# A nanobody against a molybdopterin synthase sulfur carrier subunit

The target is the molybdopterin synthase sulfur carrier subunit from Acidobacteriota.

Target sequence: MALVFHIPSPLRVFAEGKAEVILEVPAATMGEALAALWTRHPGLRDRIVTEQGEVRQYVNIFVGDGNIRDLAGLATPVLDGCEIMIVPSVAGGKN

Starting nanobody, numbered sequentially along its chain: QVQLVESGGGSVQAGGSLRLSCVASGDISDIYIVGWFRQAPGKEREGVAALNIRRGSTYYADSVKGRFTVSLDNAKNTVYLQMNSLKPEDTALYYCAASDLGPSTGLNEAFYAYWGQGTQVTVSA

Co-folded model of the target and the binder:
Amino acid sequence: MALVFHIPSPLRVFAEGKAEVILEVPAATMGEALAALWTRHPGLRDRIVTEQGEVRQYVNIFVGDGNIRDLAGLATPVLDGCEIMIVPSVAGGKN
Amino acid sequence: QVQLVESGGGSVQAGGSLRLSCVASGDISDIYIVGWFRQAPGKEREGVAALNIRRGSTYYADSVKGRFTVSLDNAKNTVYLQMNSLKPEDTALYYCAASDLGPSTGLNEAFYAYWGQGTQVTVSA
């Protein structure tokens, strides 16, 4: 089973400079997929989730075109070969 | 900081052609994909075409496949949208956008952090 994580530029320092992280691990949900991501690249965890394990409000996670906030959150199913997009919100875009 | 400037918009009769240009400047070393989006009056903005500039893969909305072609001139940091066989329904404000992410589809505007101001394309019957 292969998962493809797309890492935005500000976070690449925590992923050995990689824009894409490919993990061959079993995962049924987004939460399991992210746990595998932290195992490989521990520095990403704090930038994406809180200490309680909730996705930070200024971070959106997509599986394909679907934002997991519109799906089942961290319980959202993931499939073999799916693409997971880590998309930070741009703060302060007004005025 | 990435700046995008579109050009090449204008008025054309149905069946005609236009080529849009998007010149990128600033810190473009992290850009992975450039996309074209359009918004017709009273409609939501929609993805039209995208080019992953690192892999060379292209993506097109079904409504433009076979008529529009996206390409890159790497020496000029310019992405083109060649629009052939234009129809009145192609009338819209066309935006160039860029992302540091490289999704397989490339047409979801939520993935794009940098946007131009748009160039108008008007196709008369």
């Amino acid at each position: 089973m292969a998962l493809v994580f797309h890492i935005p530029s500000p976070l690449r320092v925590f992923a050995e400079g990689k824009a894409e992280v490919i993990l061959e691990v079993p995962a049924a949900t987004m939460g399991e997929a992210l746990a595998a991501l932290w195992t490989r690249h521990p520095g990403l965890r704090d930038r994406i989730v809180t200490e309680q394990g909730e996705v930070r409000q200024y971070v959106n996670i997509f599986v394909g075109d679907g934002n997991i906030r519109d799906l089942a959150g961290l319980a959202t199913p993931v499939l073999d070969g799916c693409e997971i997009m880590i998309v930070p919100s741009v703060a302060g875009g007004k005025n | 900081q990435v700046q995008l400037v579109e050009s090449g918009g204008g008025s054309v009769q149905a069946g005609g052609s236009l080529r849009l240009s998007c010149v990128a400047s600033g810190d473009i070393s992290d850009i992975y994909i450039v996309g074209w989006f359009r918004q017709a009056p009273g409609k939501e903005r929609e993805g039209v075409a995208a080019l992953n500039i690192r892999r060379g893969s292209t993506y097109y909305a079904d409504s433009v496949k076979g008529r529009f072609t996206v390409s890159l001139d790497n020496a000029k940091n310019t992405v083109y949208l060649q629009m052939n066989s234009l129809k009145p329904e192609d009338t819209a404000l066309y935006y160039c956008a860029a992302s540091d992410l490289g999704p397989s589809t490339g047409l979801n505007e939520a993935f794009y952090a940098y946007w131009g101001q748009g160039t108008q394309v008007t196709v008369s019957a």

All structures and effects on binding here are computed rather than measured, so they may be mistaken.

## CDR1 and CDR3 near the target's Ala19, His6 and Phe62

Trial 1 takes the starting nanobody as its template and swaps Tyr32 to Val in CDR1, where the tyrosine rests against the target's Ala19. Predicted binding is essentially unchanged, and the template stays. Valine makes no lasting contact with the target, which suggests that the tyrosine's touch on Ala19 contributes little.

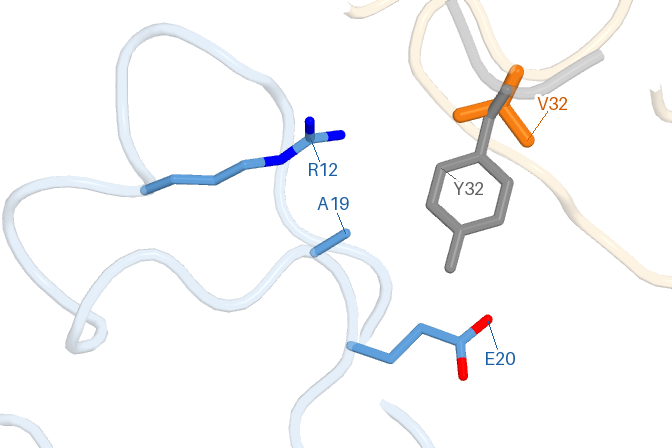
Tyr32 to Val near the target's Arg12, Ala19 and Glu20, with the old side chain gray, the new one orange and the target's residues blue. Each close-up shows one of several predicted models, with close polar atoms joined by dashes; the text follows the consensus of the predictions, so the two can differ.

Trial 2 changes Gly102 to Leu in CDR3. The glycine only grazes the target's His6, Glu20 and Glu83. The variant ranks lower and is set aside. Its position on the target is uncertain, so no new contacts can be read. Glycine takes little room and allows backbone angles that other residues resist, and either property may matter here.

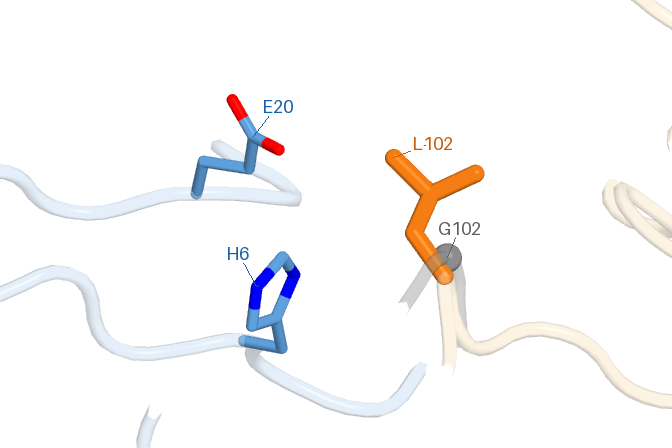
Gly102 to Leu beside the target's His6 and Glu20.

Two CDR3 swaps make up trial 3, Thr105 to Arg and Ala110 to Pro. The threonine brushes the target's Asp65, and the alanine lies against its Phe62. Together they are predicted to diminish binding, and neither is kept. No reliable arrangement of the complex emerges. Proline may strain the loop, or arginine may fit poorly despite the nearby acid, but the pair cannot tell us which.

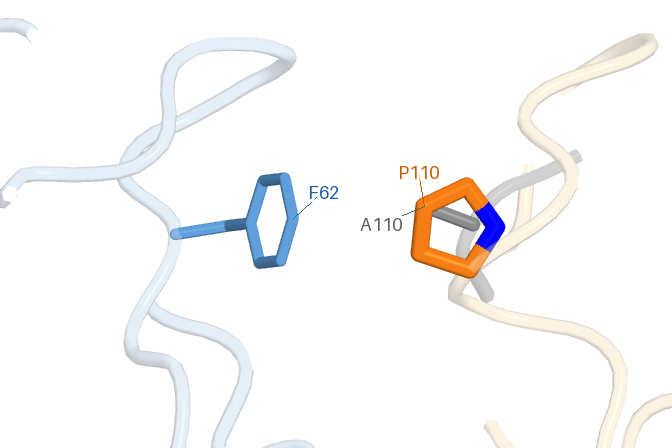
Ala110 to Pro next to the target's Phe62.

In trial 4, the binder's Leu101 and Gly102 both go to Asn. The leucine nestles among the target's His6, Pro8 and Met85, while the glycine skims the surface next to it. Predicted affinity is much lower, so the pair is dropped. The binder no longer has a well-defined placement. An amide is close to leucine in size but prefers water, so it plausibly suits this largely nonpolar patch poorly, and losing the glycine may add to the cost.

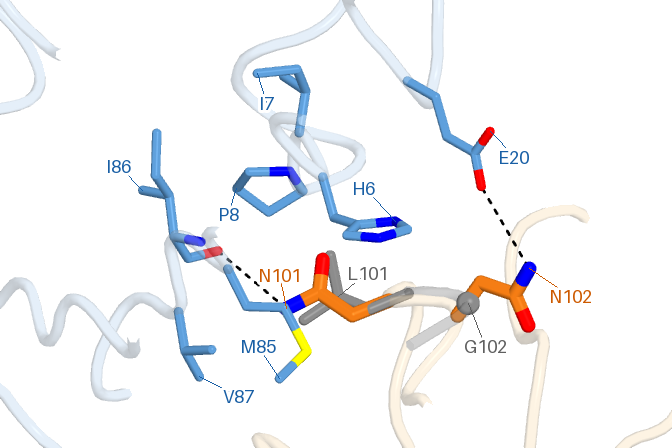
Leu101 to Asn and Gly102 to Asn among the target's His6, Pro8, Glu20 and Met85.

Trial 5 returns to the CDR1 residue that leans on the target's Ala19, swapping Tyr32 to Met. This is predicted to boost binding greatly, and the variant becomes the template. Methionine keeps the Ala19 contact. Elsewhere in the binder, Asp30 gains a hydrogen bond to the target's Ser9, and Leu101 reaches the target's Ile7. A slender, flexible side chain may span a gap that valine cannot, while letting the loops settle better than a rigid ring does.

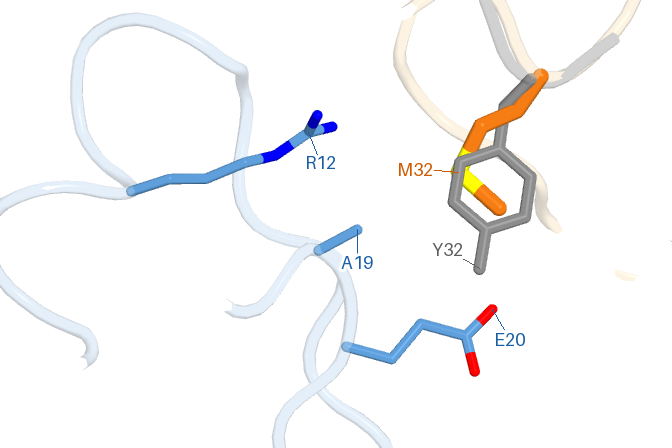
Tyr32 to Met near the target's Arg12, Ala19 and Glu20.

## CDR3 from the target's Ser9 to its Met85

Trial 6 combines Asp100 to Asn with Phe111 to Met. The binder's aspartate touches the target's Pro8 and Ser9, hydrogen bonds to Ser9's side chain and backbone, and has a backbone hydrogen bond with the target's Arg12. The phenylalanine sits against the target's Phe62 and Met85. Predicted binding is sharply reduced, and the template stands. The resulting complex is too uncertain to interpret. One swap removes a charge from a hydrogen-bond network and the other removes a ring from a hydrophobic cluster, so either could be responsible.

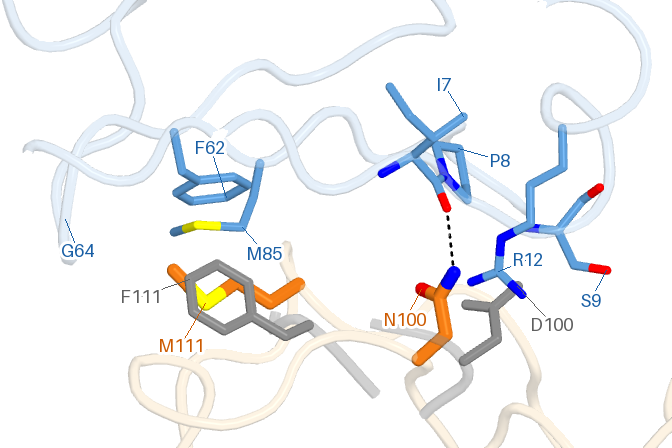
Asp100 to Asn and Phe111 to Met, with the target's Ser9, Arg12, Phe62 and Met85.

Trial 7 swaps Pro103 to Trp and Ser104 to His. The proline contacts the target's Met85, and the serine hydrogen bonds to the target's Glu83 through both backbone and side chain. The pair is expected to hurt badly and is discarded. With no dependable picture of the complex, we can only infer that two bulky rings crowd a stretch where compact residues lie close to the target's strand.

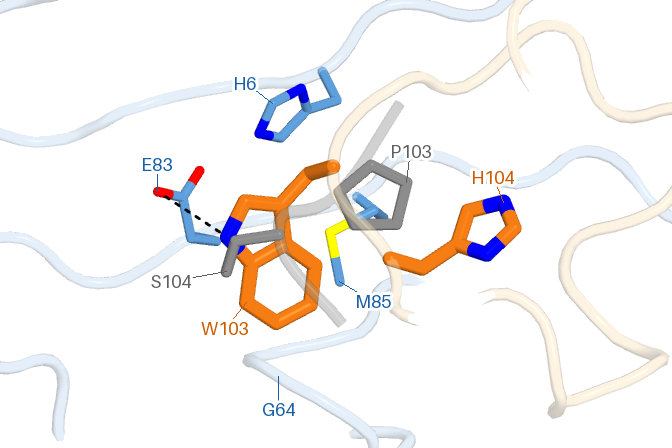
Pro103 to Trp and Ser104 to His near the target's His6, Glu83 and Met85.

For trial 8, Gly102 to Glu joins Phe111 to Met. The binder's glycine lightly touches the target's His6 and Glu20, and its phenylalanine meets the target's Phe62 and Met85. This variant ranks far lower and is not adopted. How it would dock is unclear. The new glutamate could be repelled by the target's Glu20, though the missing ring is an equally plausible cause.

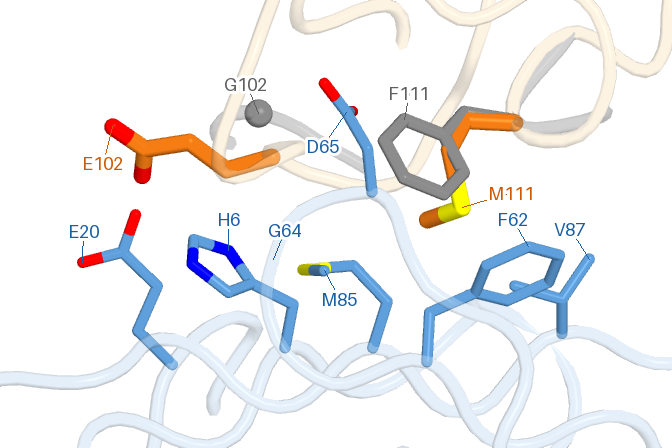
Phe111 to Met and Gly102 to Glu, laid onto the template's pose, near the target's His6, Glu20, Phe62 and Met85.

## Loop positions with little direct contact

Trial 9 changes Ile33 to Thr in CDR1 and Glu109 to Lys in CDR3. Neither original residue stays in touch with the target. Predicted binding is improved, and both swaps enter the template. The new residues form no persistent contacts either, so the contacts do not explain the gain. Replacing a negative charge with a positive one might suit a target face bearing several acids, but the threonine could also matter by shaping CDR1.

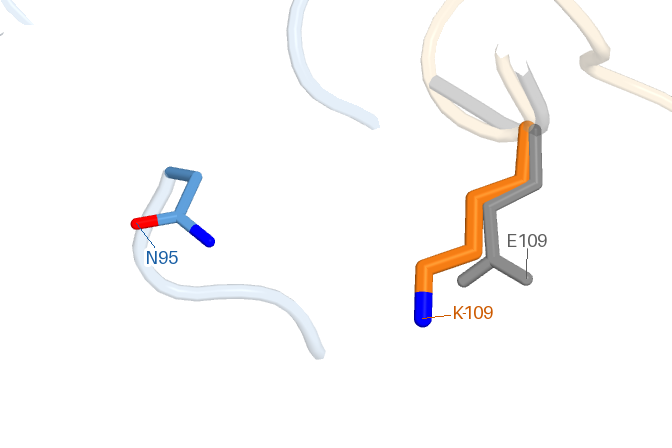
Glu109 to Lys, with the target's Asn95.

Trial 10 swaps Ile28 to Thr, at a CDR1 position that sits clear of the target. The variant ranks about the same, so the template keeps its isoleucine. Threonine also stays off the surface, and this position seems indifferent to the added polarity.

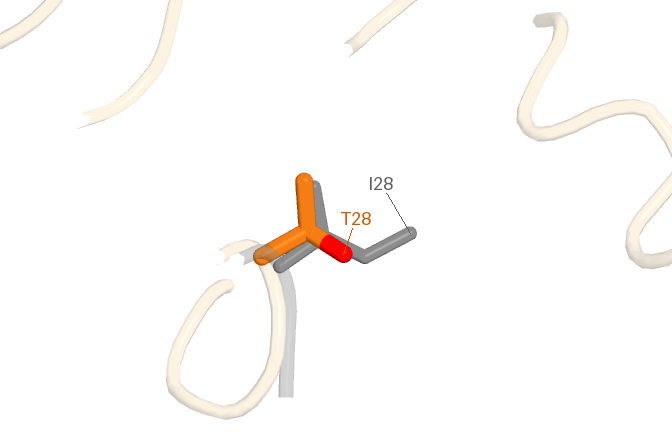
Ile28 to Thr, with no target residue close enough to be drawn.

In trial 11, Gly102 goes to Ser, at the CDR3 spot that grazes the target's His6, Glu20 and Glu83. Predicted affinity is lower, and glycine stays. The serine's backbone forms a hydrogen bond with the target's His6, but the binder's Asp30 loses its bond to the target's Ser9. A new hydrogen bond is therefore no guarantee of a net gain. Since small serine and large leucine each rank lower as single swaps, the loop probably needs glycine's flexibility or its lack of a side chain.

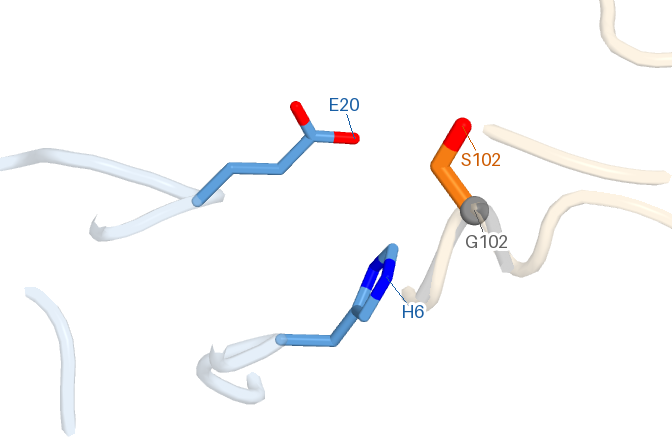
Gly102 to Ser beside the target's His6 and Glu20.

## CDR3 along the target's strands and neighboring loops

Trial 12 pairs Thr33 to Ser with Phe111 to Leu. The CDR1 threonine has no regular partner on the target, whereas the CDR3 phenylalanine presses against the target's Phe62 and Met85. The combination is predicted to diminish binding severely and is left behind. It yields no trustworthy binding geometry. Suspicion falls on position 111 because it is in the interface, although this trial cannot separate the swaps.

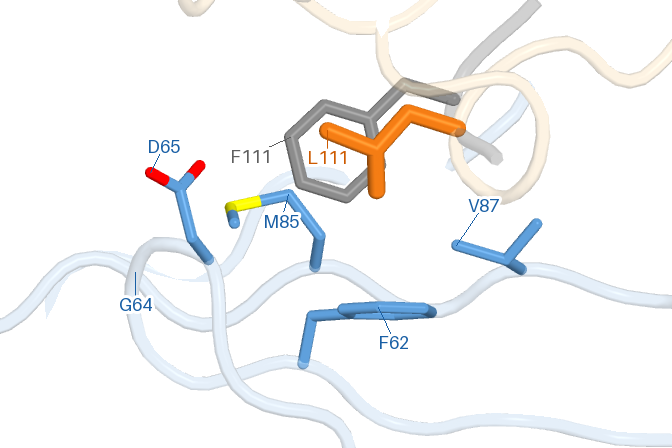
Phe111 to Leu near the target's Phe62, Met85 and Val87.

Trial 13 makes the swap Phe111 to Leu alone, again replacing the ring that meets the target's Phe62 and Met85. Predicted binding is greatly reduced, and the template is retained. The binder's placement is again unresolved, and this swap is enough to account for the drop in trial 12. Leucine is hydrophobic, as is the methionine of trials 6 and 8, so hydrophobicity alone seems insufficient. The site probably favors a broad, flat aromatic ring.

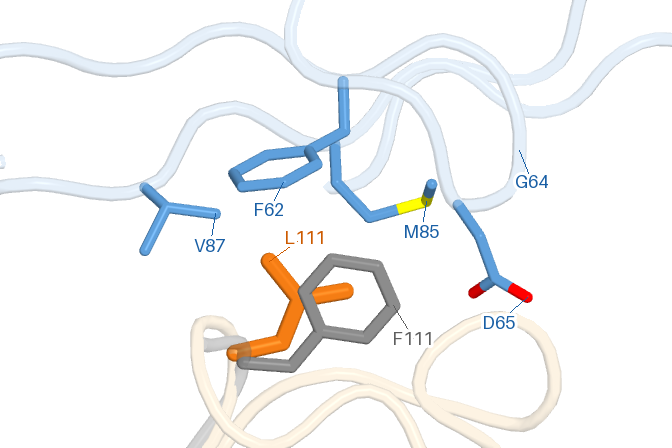
Phe111 to Leu, laid onto the template's pose, near the target's Phe62, Met85 and Val87.

Trial 14 swaps Leu101 to His and Ser104 to Thr. The leucine fills the patch formed by the target's His6, Pro8 and Met85, and the serine hydrogen bonds to its Glu83. The result ranks much lower, and neither swap carries forward. No convincing complex is predicted. Histidine brings polarity to a greasy contact, and threonine keeps the hydroxyl but adds a branch that may not fit. The cost could come from either or both.

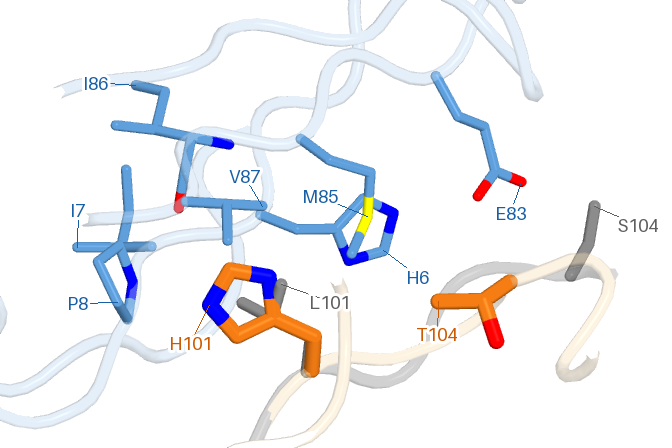
Leu101 to His and Ser104 to Thr near the target's His6, Pro8, Glu83 and Met85.

Trial 15 brings together Ser104 to Tyr and Asn108 to His. The serine is hydrogen bonded to the target's Glu83, and the asparagine to the backbone of the target's Asp65. These swaps are expected to hurt considerably, so the template is unchanged. Tyrosine now merely lies against Glu83, and histidine against the target's Phe62, with the original hydrogen bonds gone. The binder's Asp30 also loses its bond to the target's Ser9, and its Pro103 leaves the target's Met85. Ring contacts appear to be a poor substitute for well-aligned polar ones here.

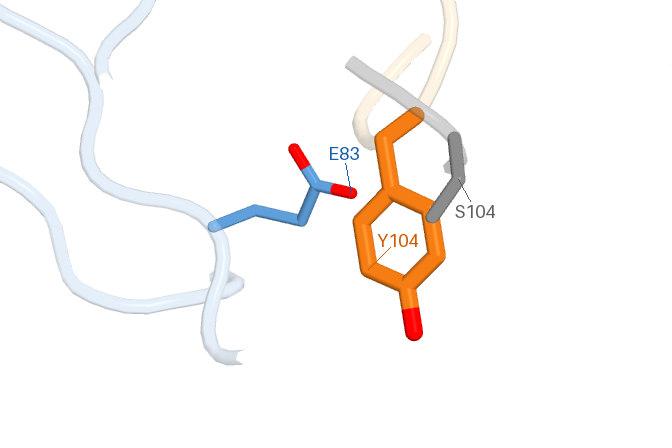
Ser104 to Tyr beside the target's Glu83.

In trial 16, the swaps are Thr105 to Tyr and Gly106 to Ala. The threonine just reaches the target's Asp65, and the glycine has no settled contact. Predicted affinity is higher, and the template takes both. Tyrosine spreads across the target's Gly64, Asp65 and Glu83, while alanine stays off the surface. The binder's Pro103 adds a contact with the target's His6, and its Asn108 gains a hydrogen bond to the Asp65 side chain. The ring may cover unused surface without displacing existing bonds, and alanine may steady the loop, but their shares are unknown.

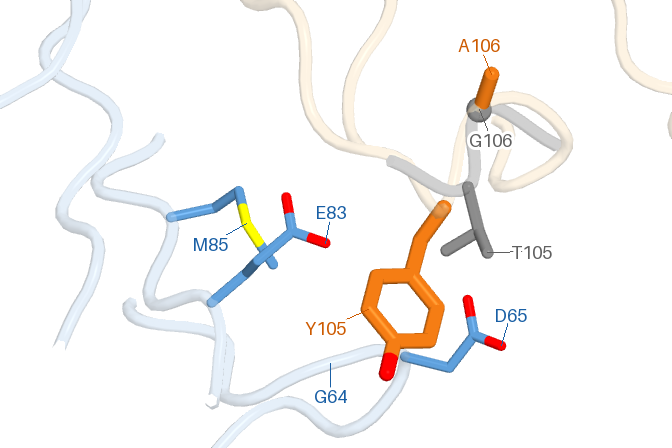
Thr105 to Tyr and Gly106 to Ala near the target's Gly64, Asp65, Glu83 and Met85.

Trial 17 changes Asp100 to Gln and Leu101 to Tyr. The aspartate touches the target's Ser9 and hydrogen bonds with Ser9 and Arg12, and the leucine sits among the target's His6, Pro8 and Met85. The variant ranks lower and does not replace the template. Glutamine still bonds with Ser9 and Arg12 and also touches Pro8. Tyrosine keeps leucine's partners, reaches the target's Val87 and hydrogen bonds to the backbone of its Ile86. However, the binder's Asp30, Met32 and Pro103 lose their packing with the target's Ser9, Ala19 and His6, respectively. The larger side chains may gain locally while levering the rest of the binder away.

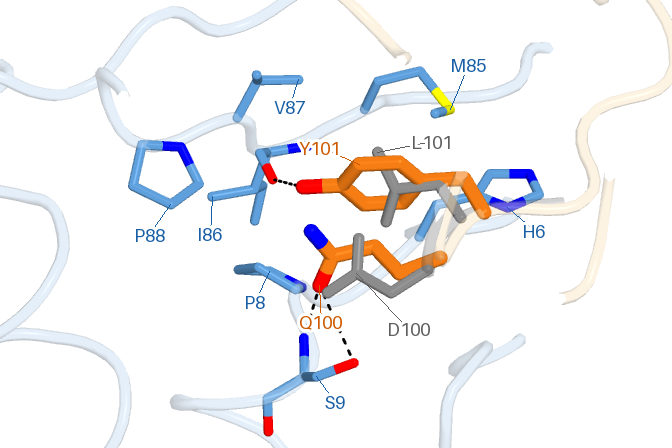
Leu101 to Tyr and Asp100 to Gln near the target's His6, Pro8, Ser9, Met85, Ile86 and Val87.

## The complete interface

The best design overall is the template from trial 16. It carries Tyr32 to Met, Ile33 to Thr, Thr105 to Tyr, Gly106 to Ala and Glu109 to Lys. It ranks far higher than the starting nanobody, and its interface is predicted with confidence.

Final sequence: QVQLVESGGGSVQAGGSLRLSCVASGDISDIMTVGWFRQAPGKEREGVAALNIRRGSTYYADSVKGRFTVSLDNAKNTVYLQMNSLKPEDTALYYCAASDLGPSYALNKAFYAYWGQGTQVTVSA

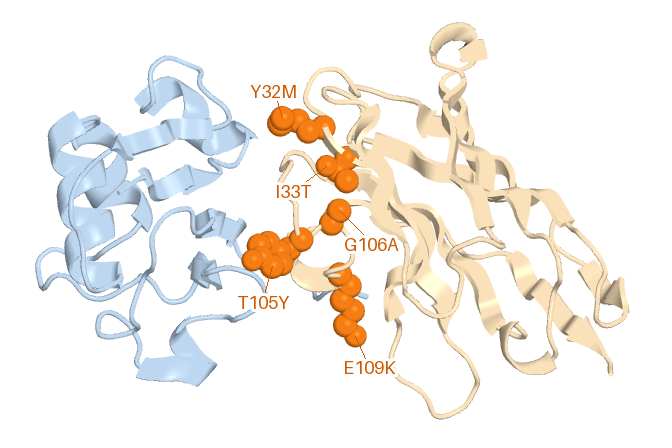
The whole final complex, with the target pale blue, the binder pale orange and the side chains that differ from the start as orange spheres.

## What this target wants from a binder

The predictions favor a CDR3 that covers the nonpolar surface around the target's Met85. The clearest preference is for an aromatic ring at binder position 111, where phenylalanine meets the target's Phe62, Met85 and Val87. The binder's Leu101, Pro103 and Ala110 supply compact hydrophobic contacts alongside it, and position 102 does best as glycine.

Short polar side chains are favored around this core: the binder's Asp30 and Asp100 at the target's Ser9, Ser104 at its Glu83, and Asn108 at its Asp65. In CDR2, Arg55 forms a salt bridge with the target's Glu20, though no trial tests it. The predicted gains come at the edges, from flexible methionine at binder position 32, from Tyr105 with Ala106, and from Thr33 with Lys109.

The predictions argue against removing the ring at binder position 111 or adding a side chain at 102. Less firmly, because the evidence comes from paired swaps, they disfavor polar or larger residues at 101 and extra bulk at 100, 103, 104 and 108. They favor new contacts that leave the existing ones in place.